# Fitting a Minibinder to a Gordonia Anti-Sigma Factor

How do you cover a greasy patch that has charges all around it? Burying hydrocarbon is favorable, but stripping water from a charged group costs energy unless a partner takes its place. Our target, an anti-sigma factor from Gordonia, poses this problem on a largely helical surface.

Here is the target, possibly one domain of the full protein: MTDSDATSQLSIAGGTPTVLRVPAATDRLALVRALVETALYVDDWALDDVIDAKVAVDEICSQIISAAADGSSIELTLYLSSQGVIGEIRGELLGDVTLKQSTFGWRIVQTVTDTHTITYDEPGPDAASRGVVIAFSKFRR

And here is our starting minibinder, 83 residues long: GVEVTKEEIEYVKKNKDNFKFMIEMFQYVAKKETGKPLNLEELAEAAKQYLEEKQGIKISVEKMMELLKIHFPDDEELKYIFN

This is the structural model for those sequences.
């Protein structure tokens, strides 16, 4: 089943999403991976699905961290349902840049997810930073 | 072989969890795409490309191979994807 609107699936899932906010720094990635693993494990997800989600979240966070505004945070929100998971990762990019999607890392995201999107906020005053939300969806197998 | 500096060794030690996960990720994705794990040289090439793209770190394939041997001397760790 192809999900053409992953956000719509989460709006009907029920329950409160799991949220984690950490500094945009690589020394926080182990904590982020542990959250994803635990969240899916307690909901009895298959091992390969857990690994797919961990890889996706880790790579997306790594992309944001590599371009993060100084002192910014990343916020992960996980929406779980019987049909799958949607992860949303919000961060702040330094300046008005966009993330390059032709990289090896984005190929990894494509390999382990069913869909992904990148949405940029309008640049703030002085264009000092720019918000970004990267979301992915993955069906439960 | 190729000399690895003290700074390079300490970098991997300080970031061991992230470095290990990166290696496991490459093996997982390789198995998912091709059905088989990467060998040491292929793994070092992937790590080199990834670190150059992500952090601008320039390192030779030979030096990356030595770093992998130093920090993952048990070949079984390099063959497994996630315990």
């Amino acid at each position: 089943m192809t999900d053409s609107d992953a956000t719509s699936q989460l709006s009907i899932a029920g329950g409160t999403p799991t949220v984690l906010r950490v500094p945009a720094a690589t020394d926080r990635l182990a904590l982020v991976r542990a959250l994803v693993e635990t969240a899916l494990y307690v909901d009895d997800w298959a091992l390969d699905d857990v690994i797919d989600a961990k890889v996706a979240v880790d790579e997306i966070c790594s992309q944001i961290i590599s371009a993060a505004a100084d002192g910014s945070s990343i916020e992960l929100t996980l929406y779980l349902s019987s049909q799958g998971v949607i992860g949303e990762i919000r961060g702040e990019l330094l300046g008005d840049v966009t993330l390059k999607q032709s990289t090896f890392g984005w190929r990894i995201v494509q390999t382990v997810t069913d869909t992904h999107t990148i949405t940029y906020d309008e640049p703030g005053p002085d264009a000092a930073s720019r918000g970004v939300v990267i979301a992915f969806s993955k069906f439960r197998r | 072989g190729v000399e690895v500096t003290k700074e390079e060794i300490e970098y991997v030690k300080k970031n061991k969890d992230n470095f290990k996960f990166m290696i496991e990720m490459f093996q997982y994705v390789a198995k998912k795409e091709t059905g088989k794990p990467l060998n040491l040289e292929e793994l070092a090439e992937a790590a080199k490309q990834y670190l150059e793209e992500k952090q601008g770190i320039k390192i030779s394939v030979e030096k990356m191979m030595e770093l992998l041997k130093i920090h993952f001397p048990d070949d079984e760790e390099l063959k497994y994807i996630f315990n």

Every effect I describe is judged from a predicted interface, so structures and outcomes alike are computed, not measured. Each candidate makes swaps in the best design so far, which I call the template.

## 1. M25G, F26N, K32E, K54A

The binder's Met25 and Phe26, on helix 1, together cover target Val55, Phe104 and Ile108. Its Lys32 pairs with target Asp52, and its Lys54, on helix 2, with Glu59. These swaps likely make a far poorer binder. No reliable docking emerges, plausibly because packing and salt bridges vanish together.

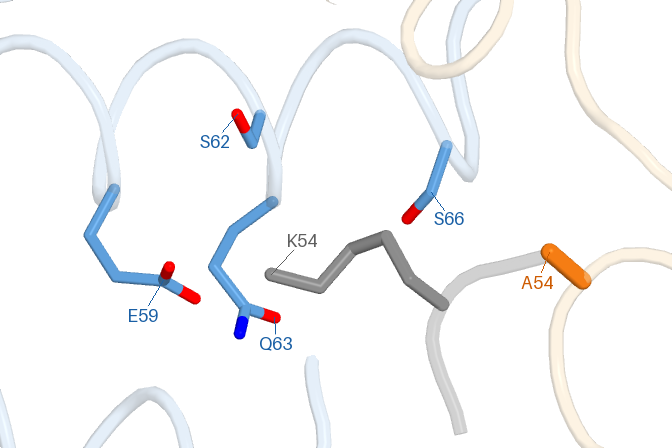
K54A, overlaid on the earlier pose, with the old side chain gray, the new orange, and target Glu59, Ser62, Gln63 and Ser66 blue. Dashes in these pictures mark polar contacts in a single prediction; some don't hold up in repeat predictions, and the text doesn't count them.

## 2. F21R, Y28V, E33L, E53L

Binder Phe21 lies against target Arg33, Lys54, Val55 and Asp58. Binder Tyr28, Glu33 and Glu53 make polar links to target Asp52, Arg107 and the Phe104 backbone, respectively. With these swaps, predicted binding gets far worse. The binder cannot be placed with confidence, and we cannot blame any single swap.

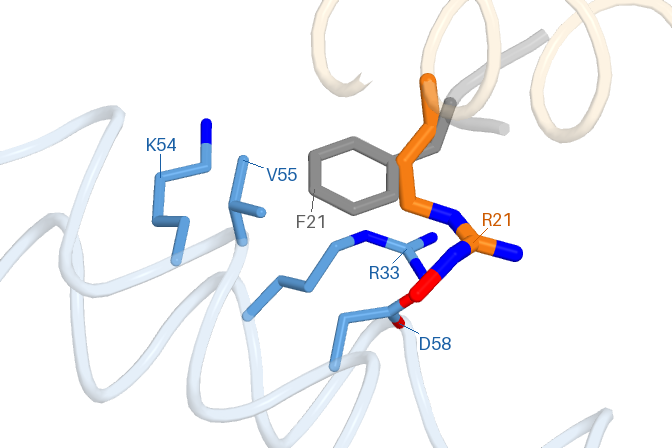
F21R beside target Arg33, Lys54, Val55 and Asp58.

## 3. N15Y, F21Y, E53Q, F82L

We revisit binder Phe21 and Glu53, adding Phe82, which touches target Ile51, and Asn15, which has no steady partner. Modelled engagement wanes sharply. Tyr21 loses target Val55, Gln53 drops the backbone hydrogen bond, Leu82 leaves Ile51, and binder Tyr50 slips off Phe104. These losses probably add up.

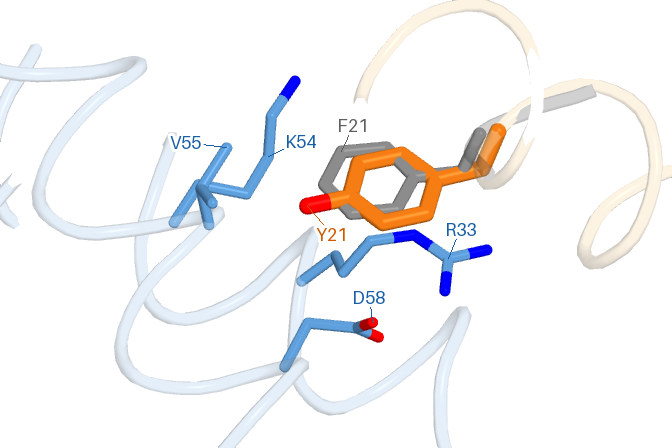
F21Y with target Arg33, Lys54, Val55 and Asp58.

## 4. M25K, Y28H, A46S

Binder Met25 touches target Val55 and Ile108, Tyr28 hydrogen-bonds to Asp52 and the Asp48 backbone, and Ala46 rests on Phe104. The predicted call is a gain, and this becomes our template.

Lys25 keeps Val55 while forming salt bridges to target Asp58 and Glu59. His28 retains Ile51 and Asp52, and Ser46 stays on Phe104. Lysine seems well suited, offering a hydrocarbon stem to the valine and a positive tip to the acids, though its contribution is not isolated.

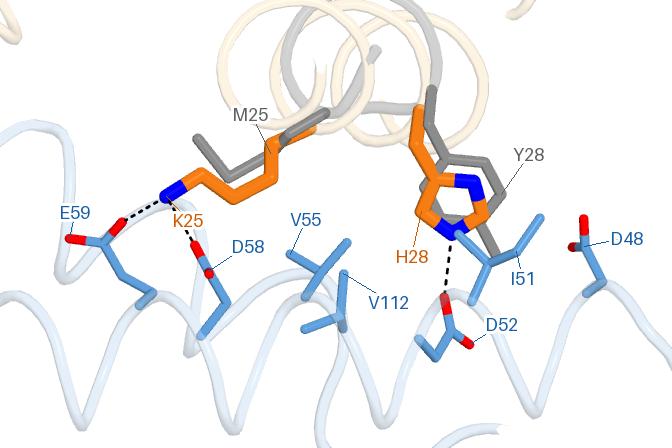
Y28H and M25K facing target Ile51, Asp52, Val55, Asp58 and Glu59.

## 5. N18E, F21R, A47V, Q49A

Binder Asn18 hydrogen-bonds to the target's Thr26 backbone and to Arg33, which Phe21 also covers. Binder Gln49 touches Phe104, while Ala47 lacks a partner. This is likely a poorer binder than the template. Positions 18 and 49 lose their contacts, and Arg21 sits against target Arg33, where the positive charges presumably repel.

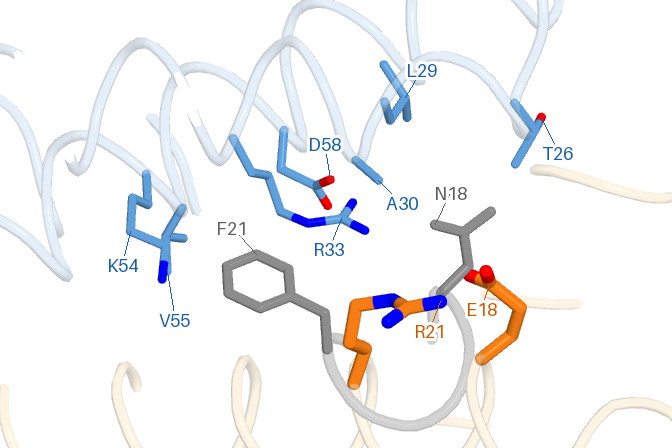
F21R and N18E near target Thr26, Leu29, Arg33 and Asp58.

## 6. E24L

Binder Glu24, on helix 1, has no steady target contact. Now, when it becomes leucine, predicted binding gets better, and we keep the swap. Leu24 has no steady contact either, so contacts don't explain this. Perhaps it helps to shed negative charge when approaching an acidic surface.

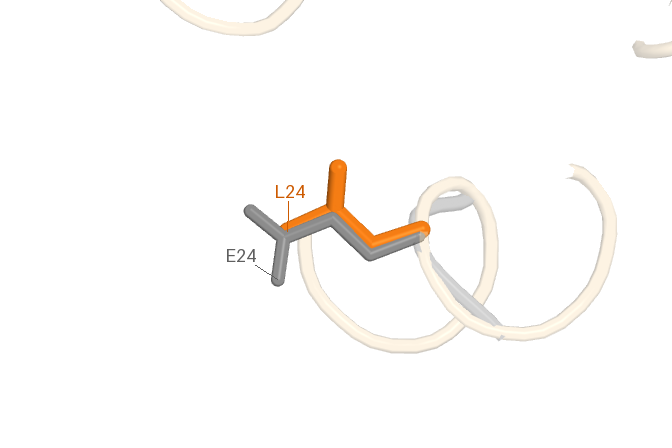
E24L, with no target residue near enough to draw.

## 7. D17E, H28Y, Q49E, K54L

Binder Asp17 grazes target Arg33, His28 bonds to Asp52, Gln49 touches Phe104, and Lys54 pairs with Glu59. Modelled engagement persists about unchanged, so the template stays. Tyr28 adds target Val112 and the Asp48 backbone, and Leu54 meets Ser62, Gln63 and Ser66. Losses may offset this: position 49's contact and the salt bridges to target Glu59 and Asp48.

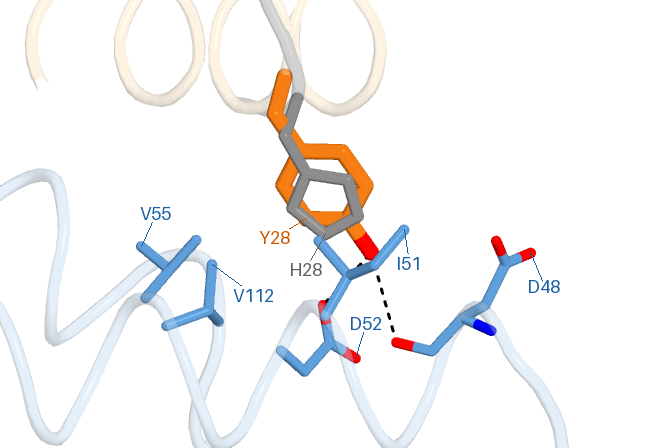
H28Y among target Asp48, Ile51, Asp52 and Val112.

## 8. K25Q, H28Y, S46K, K54L

Binder Lys25 bridges target Asp58 and Glu59, Ser46 touches Phe104, and His28 and Lys54 start as before. The predicted call is no real change. Gln25 keeps only Val55, Lys46 stays on Phe104, and Tyr28 and Leu54 repeat their contacts. Added packing may compensate for the missing salt bridges.

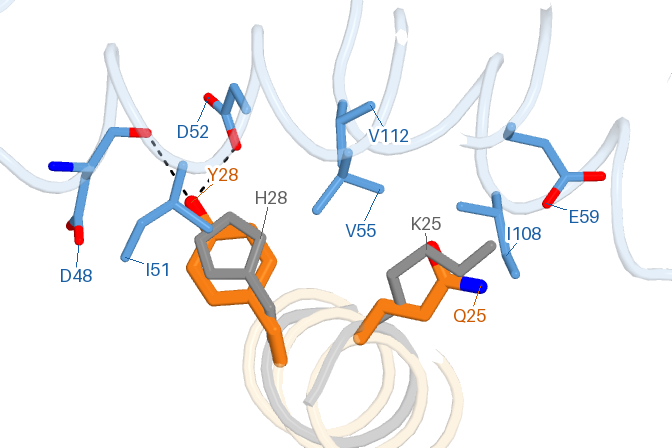
H28Y and K25Q near target Asp52, Val55, Glu59 and Val112.

## 9. K13R, K54L, Q55L, E77D

Of these binder residues, only Lys54 has a steady partner, target Glu59. The result is likely a better binder, and all four swaps enter the template.

Leu54 trades the salt bridge for packing against target Ser62, Gln63 and Ser66, while Leu55 brushes Ser66. Arg13 and Asp77 make no lasting contact. Polar side chains have carbon atoms too, and covering them may help. But K54L also appears in two neutral candidates, so we cannot credit it alone.

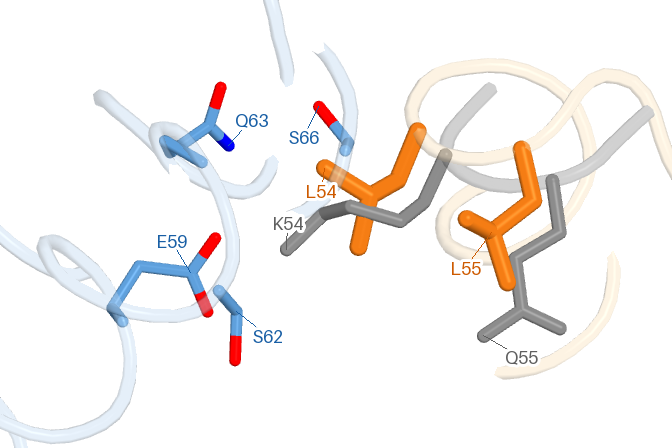
K54L and Q55L beside target Glu59, Ser62, Gln63 and Ser66.

## 10. D17E, P37L, I59L, I81V

Binder Asp17 skims target Arg33, and the other three sit in loops without steady partners. Here, predicted binding stays about where it was. Glu17 still only skims Arg33 and the loops gain no contacts, so the interface probably feels little difference.

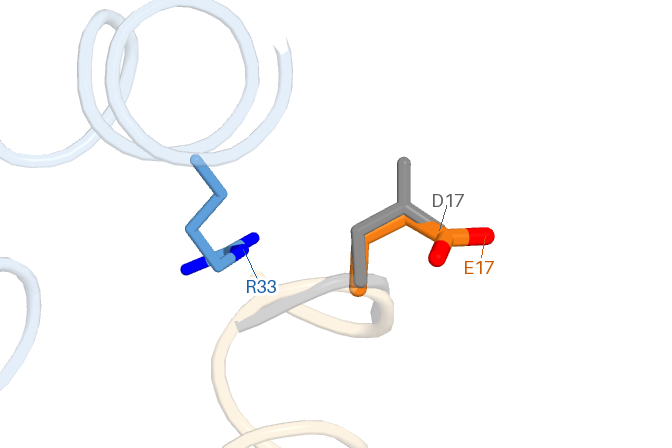
D17E next to target Arg33.

## 11. D17N, F21Y, E53D

Binder Asp17 and Phe21 border target Arg33, while Glu53 bonds to the Phe104 backbone. Computed engagement holds about steady. Tyr21 again loses target Val55, but Asp53 preserves the backbone bond. This suggests that tyrosine alone does not explain candidate 3, and that an acid at binder position 53 may matter.

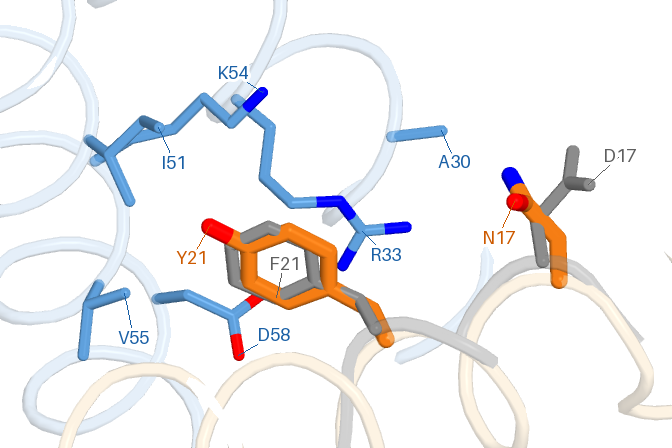
F21Y and D17N near target Ala30, Arg33, Val55 and Asp58.

## 12. F21D, F26V, Q49I, L54H

All four binder residues provide packing: Phe21 around target Val55, Phe26 on Phe104 and Ile108, Gln49 on Phe104, and Leu54 around Gln63. The predicted call is a large loss. Asp21 gains a salt bridge to target Arg33 but approaches negative Asp58. Val26 loses Ile108, and His54 hydrogen-bonds to Glu59 and Gln63. New polar links apparently cannot repay the repulsion and lost packing.

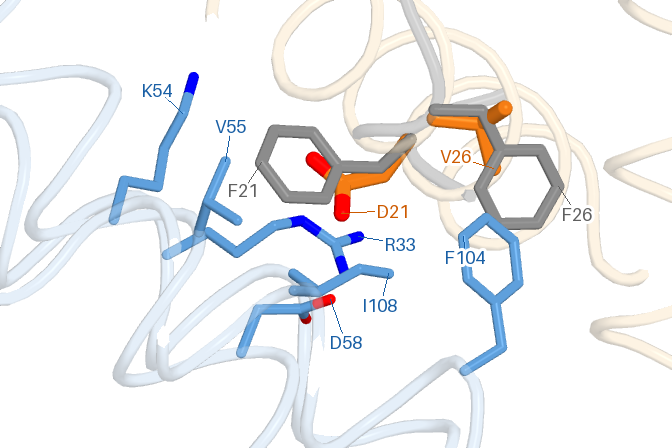
F21D and F26V against target Arg33, Asp58, Phe104 and Ile108.

## 13. F26I

Binder Phe26 spans target Phe104 and Ile108. Isoleucine there is likely on par with the template. It keeps only Phe104, which suggests that this position can spare its reach to Ile108.

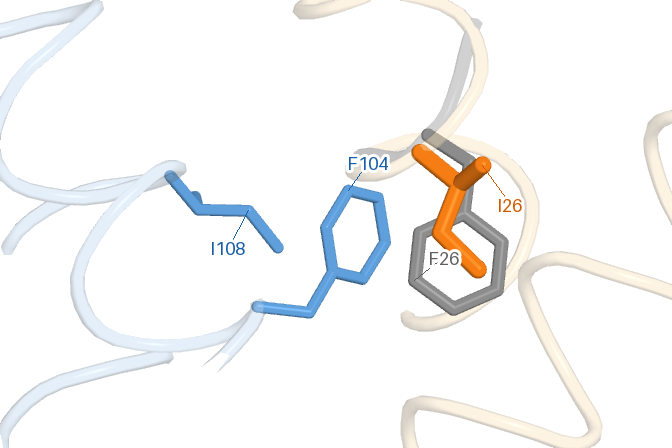
F26I with target Phe104 and Ile108.

## 14. Q49L

Binder Gln49 leans on target Phe104 from helix 2. With leucine, expected binding stays roughly level. Leu49 touches the same ring, so extra hydrophobicity seems to buy little here.

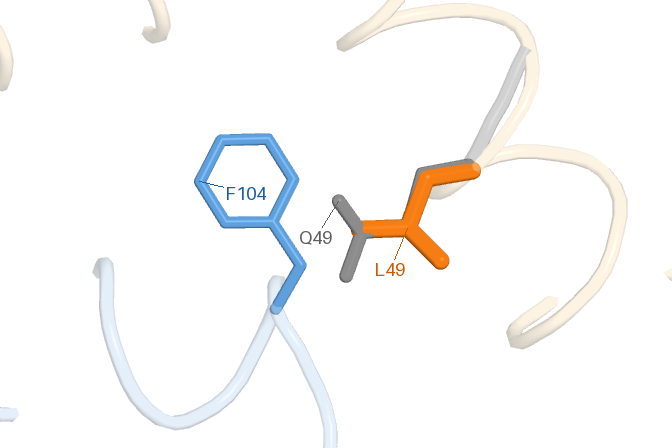
Q49L beside target Phe104.

## 15. E45K, S46A, E52F, E76P

Among these binder residues, only Ser46 steadily touches the target, at Phe104. Modelled engagement is essentially unchanged. Ala46 keeps that contact and the others find none, hinting that serine's hydroxyl contributes little.

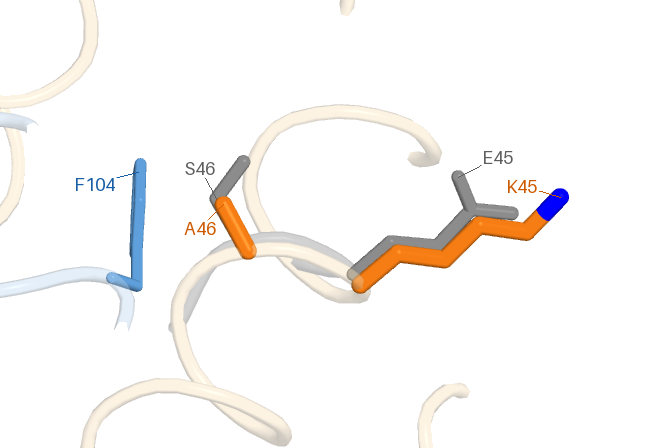
S46A and E45K with target Phe104.

## 16. K25E, F26N, E33R

Binder Lys25 pairs with target Asp58 and Glu59, Glu33 pairs with Arg107, and Phe26 covers Phe104 and Ile108. The computed call is a heavy loss. Glu25 and the binder's new Arg33 both face their own kind of charge. Asn26 scarcely reaches Phe104, which binder Ser46 and Gln49 also release. Repulsion and lost packing probably share the blame.

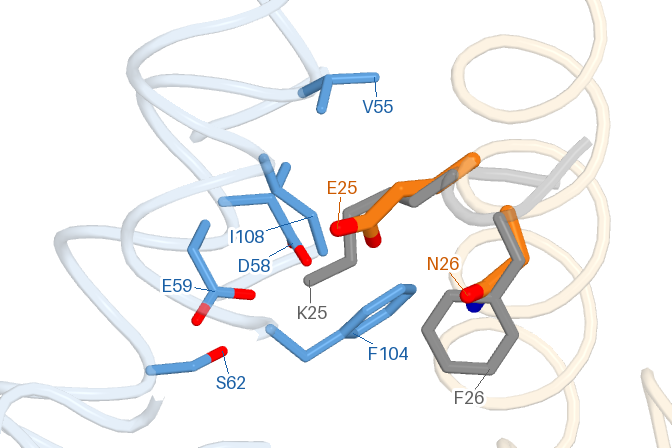
K25E and F26N near target Asp58, Glu59, Phe104 and Ile108.

## 17. F26I, H28E, K32T

Binder Phe26 covers target Phe104 and Ile108, His28 bonds to Asp52, and Lys32 bridges Asp48 and Asp52. This candidate is likely about as good as the template. Ile26 keeps Phe104, yet Glu28 sits near negative Asp52 and Thr32 retains only target Thr111. The contacts don't explain this tolerance.

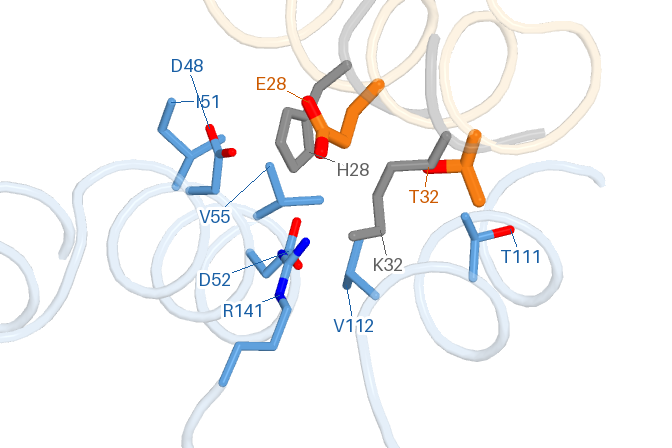
H28E and K32T near target Asp48, Asp52 and Thr111.

## 18. E3K

Binder Glu3 lies in a loop without a steady target partner. When we reverse its charge, predicted binding stays much the same. Lys3 finds no partner either, which is presumably why.

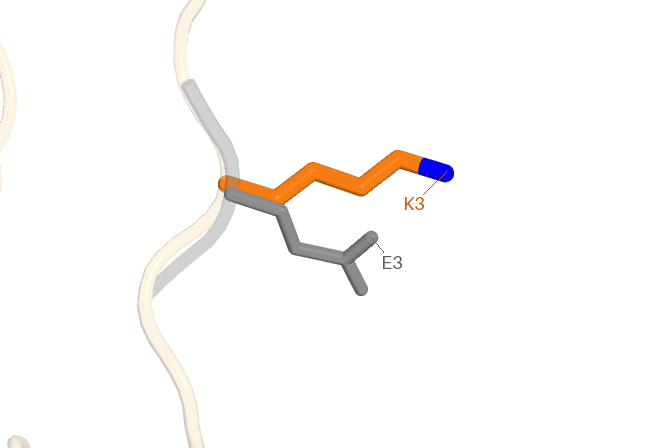
E3K, with no target residue close enough to show.

## What the target asks of a binder

Our overall best is candidate 9, predicted to bind far better than the start, with a confidently modelled interface. It carries K13R, E24L, M25K, Y28H, A46S, K54L, Q55L and E77D.

Here is its sequence: GVEVTKEEIEYVRKNKDNFKFMILKFQHVAKKETGKPLNLEELAESAKQYLEELLGIKISVEKMMELLKIHFPDDEDLKYIFN

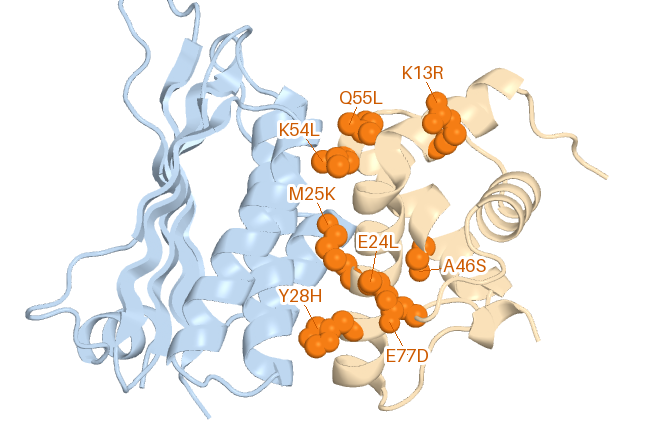
The final complex, with the target pale blue, the binder pale orange, and side chains changed from the start as orange spheres.

On the binder's helix 1, the predictions favor an aromatic ring at 21, between target Arg33 and Asp58, and a sizeable hydrophobe at 26 against Phe104. They favor matched polar partners too: binder Asn18 for target Thr26 and Arg33, Glu33 for Arg107, and Lys25 for Asp58 and Glu59, although glutamine at 25 passes in one combination. Leucine beats glutamate at 24 without any steady contact.

On helix 2, they favor an acid at 53 for the target's Phe104 backbone and, more tentatively, leucine at 54. Binder Val29 and Tyr50 also carry the interface but are never varied, while positions 28, 32, 46 and 49 accept several side chains.

The warnings all come from combined swaps. The predictions favor avoiding a charge at binder position 21, a small polar residue at 26, reversed charges at 25 and 33, and the loss of several packing contacts at once.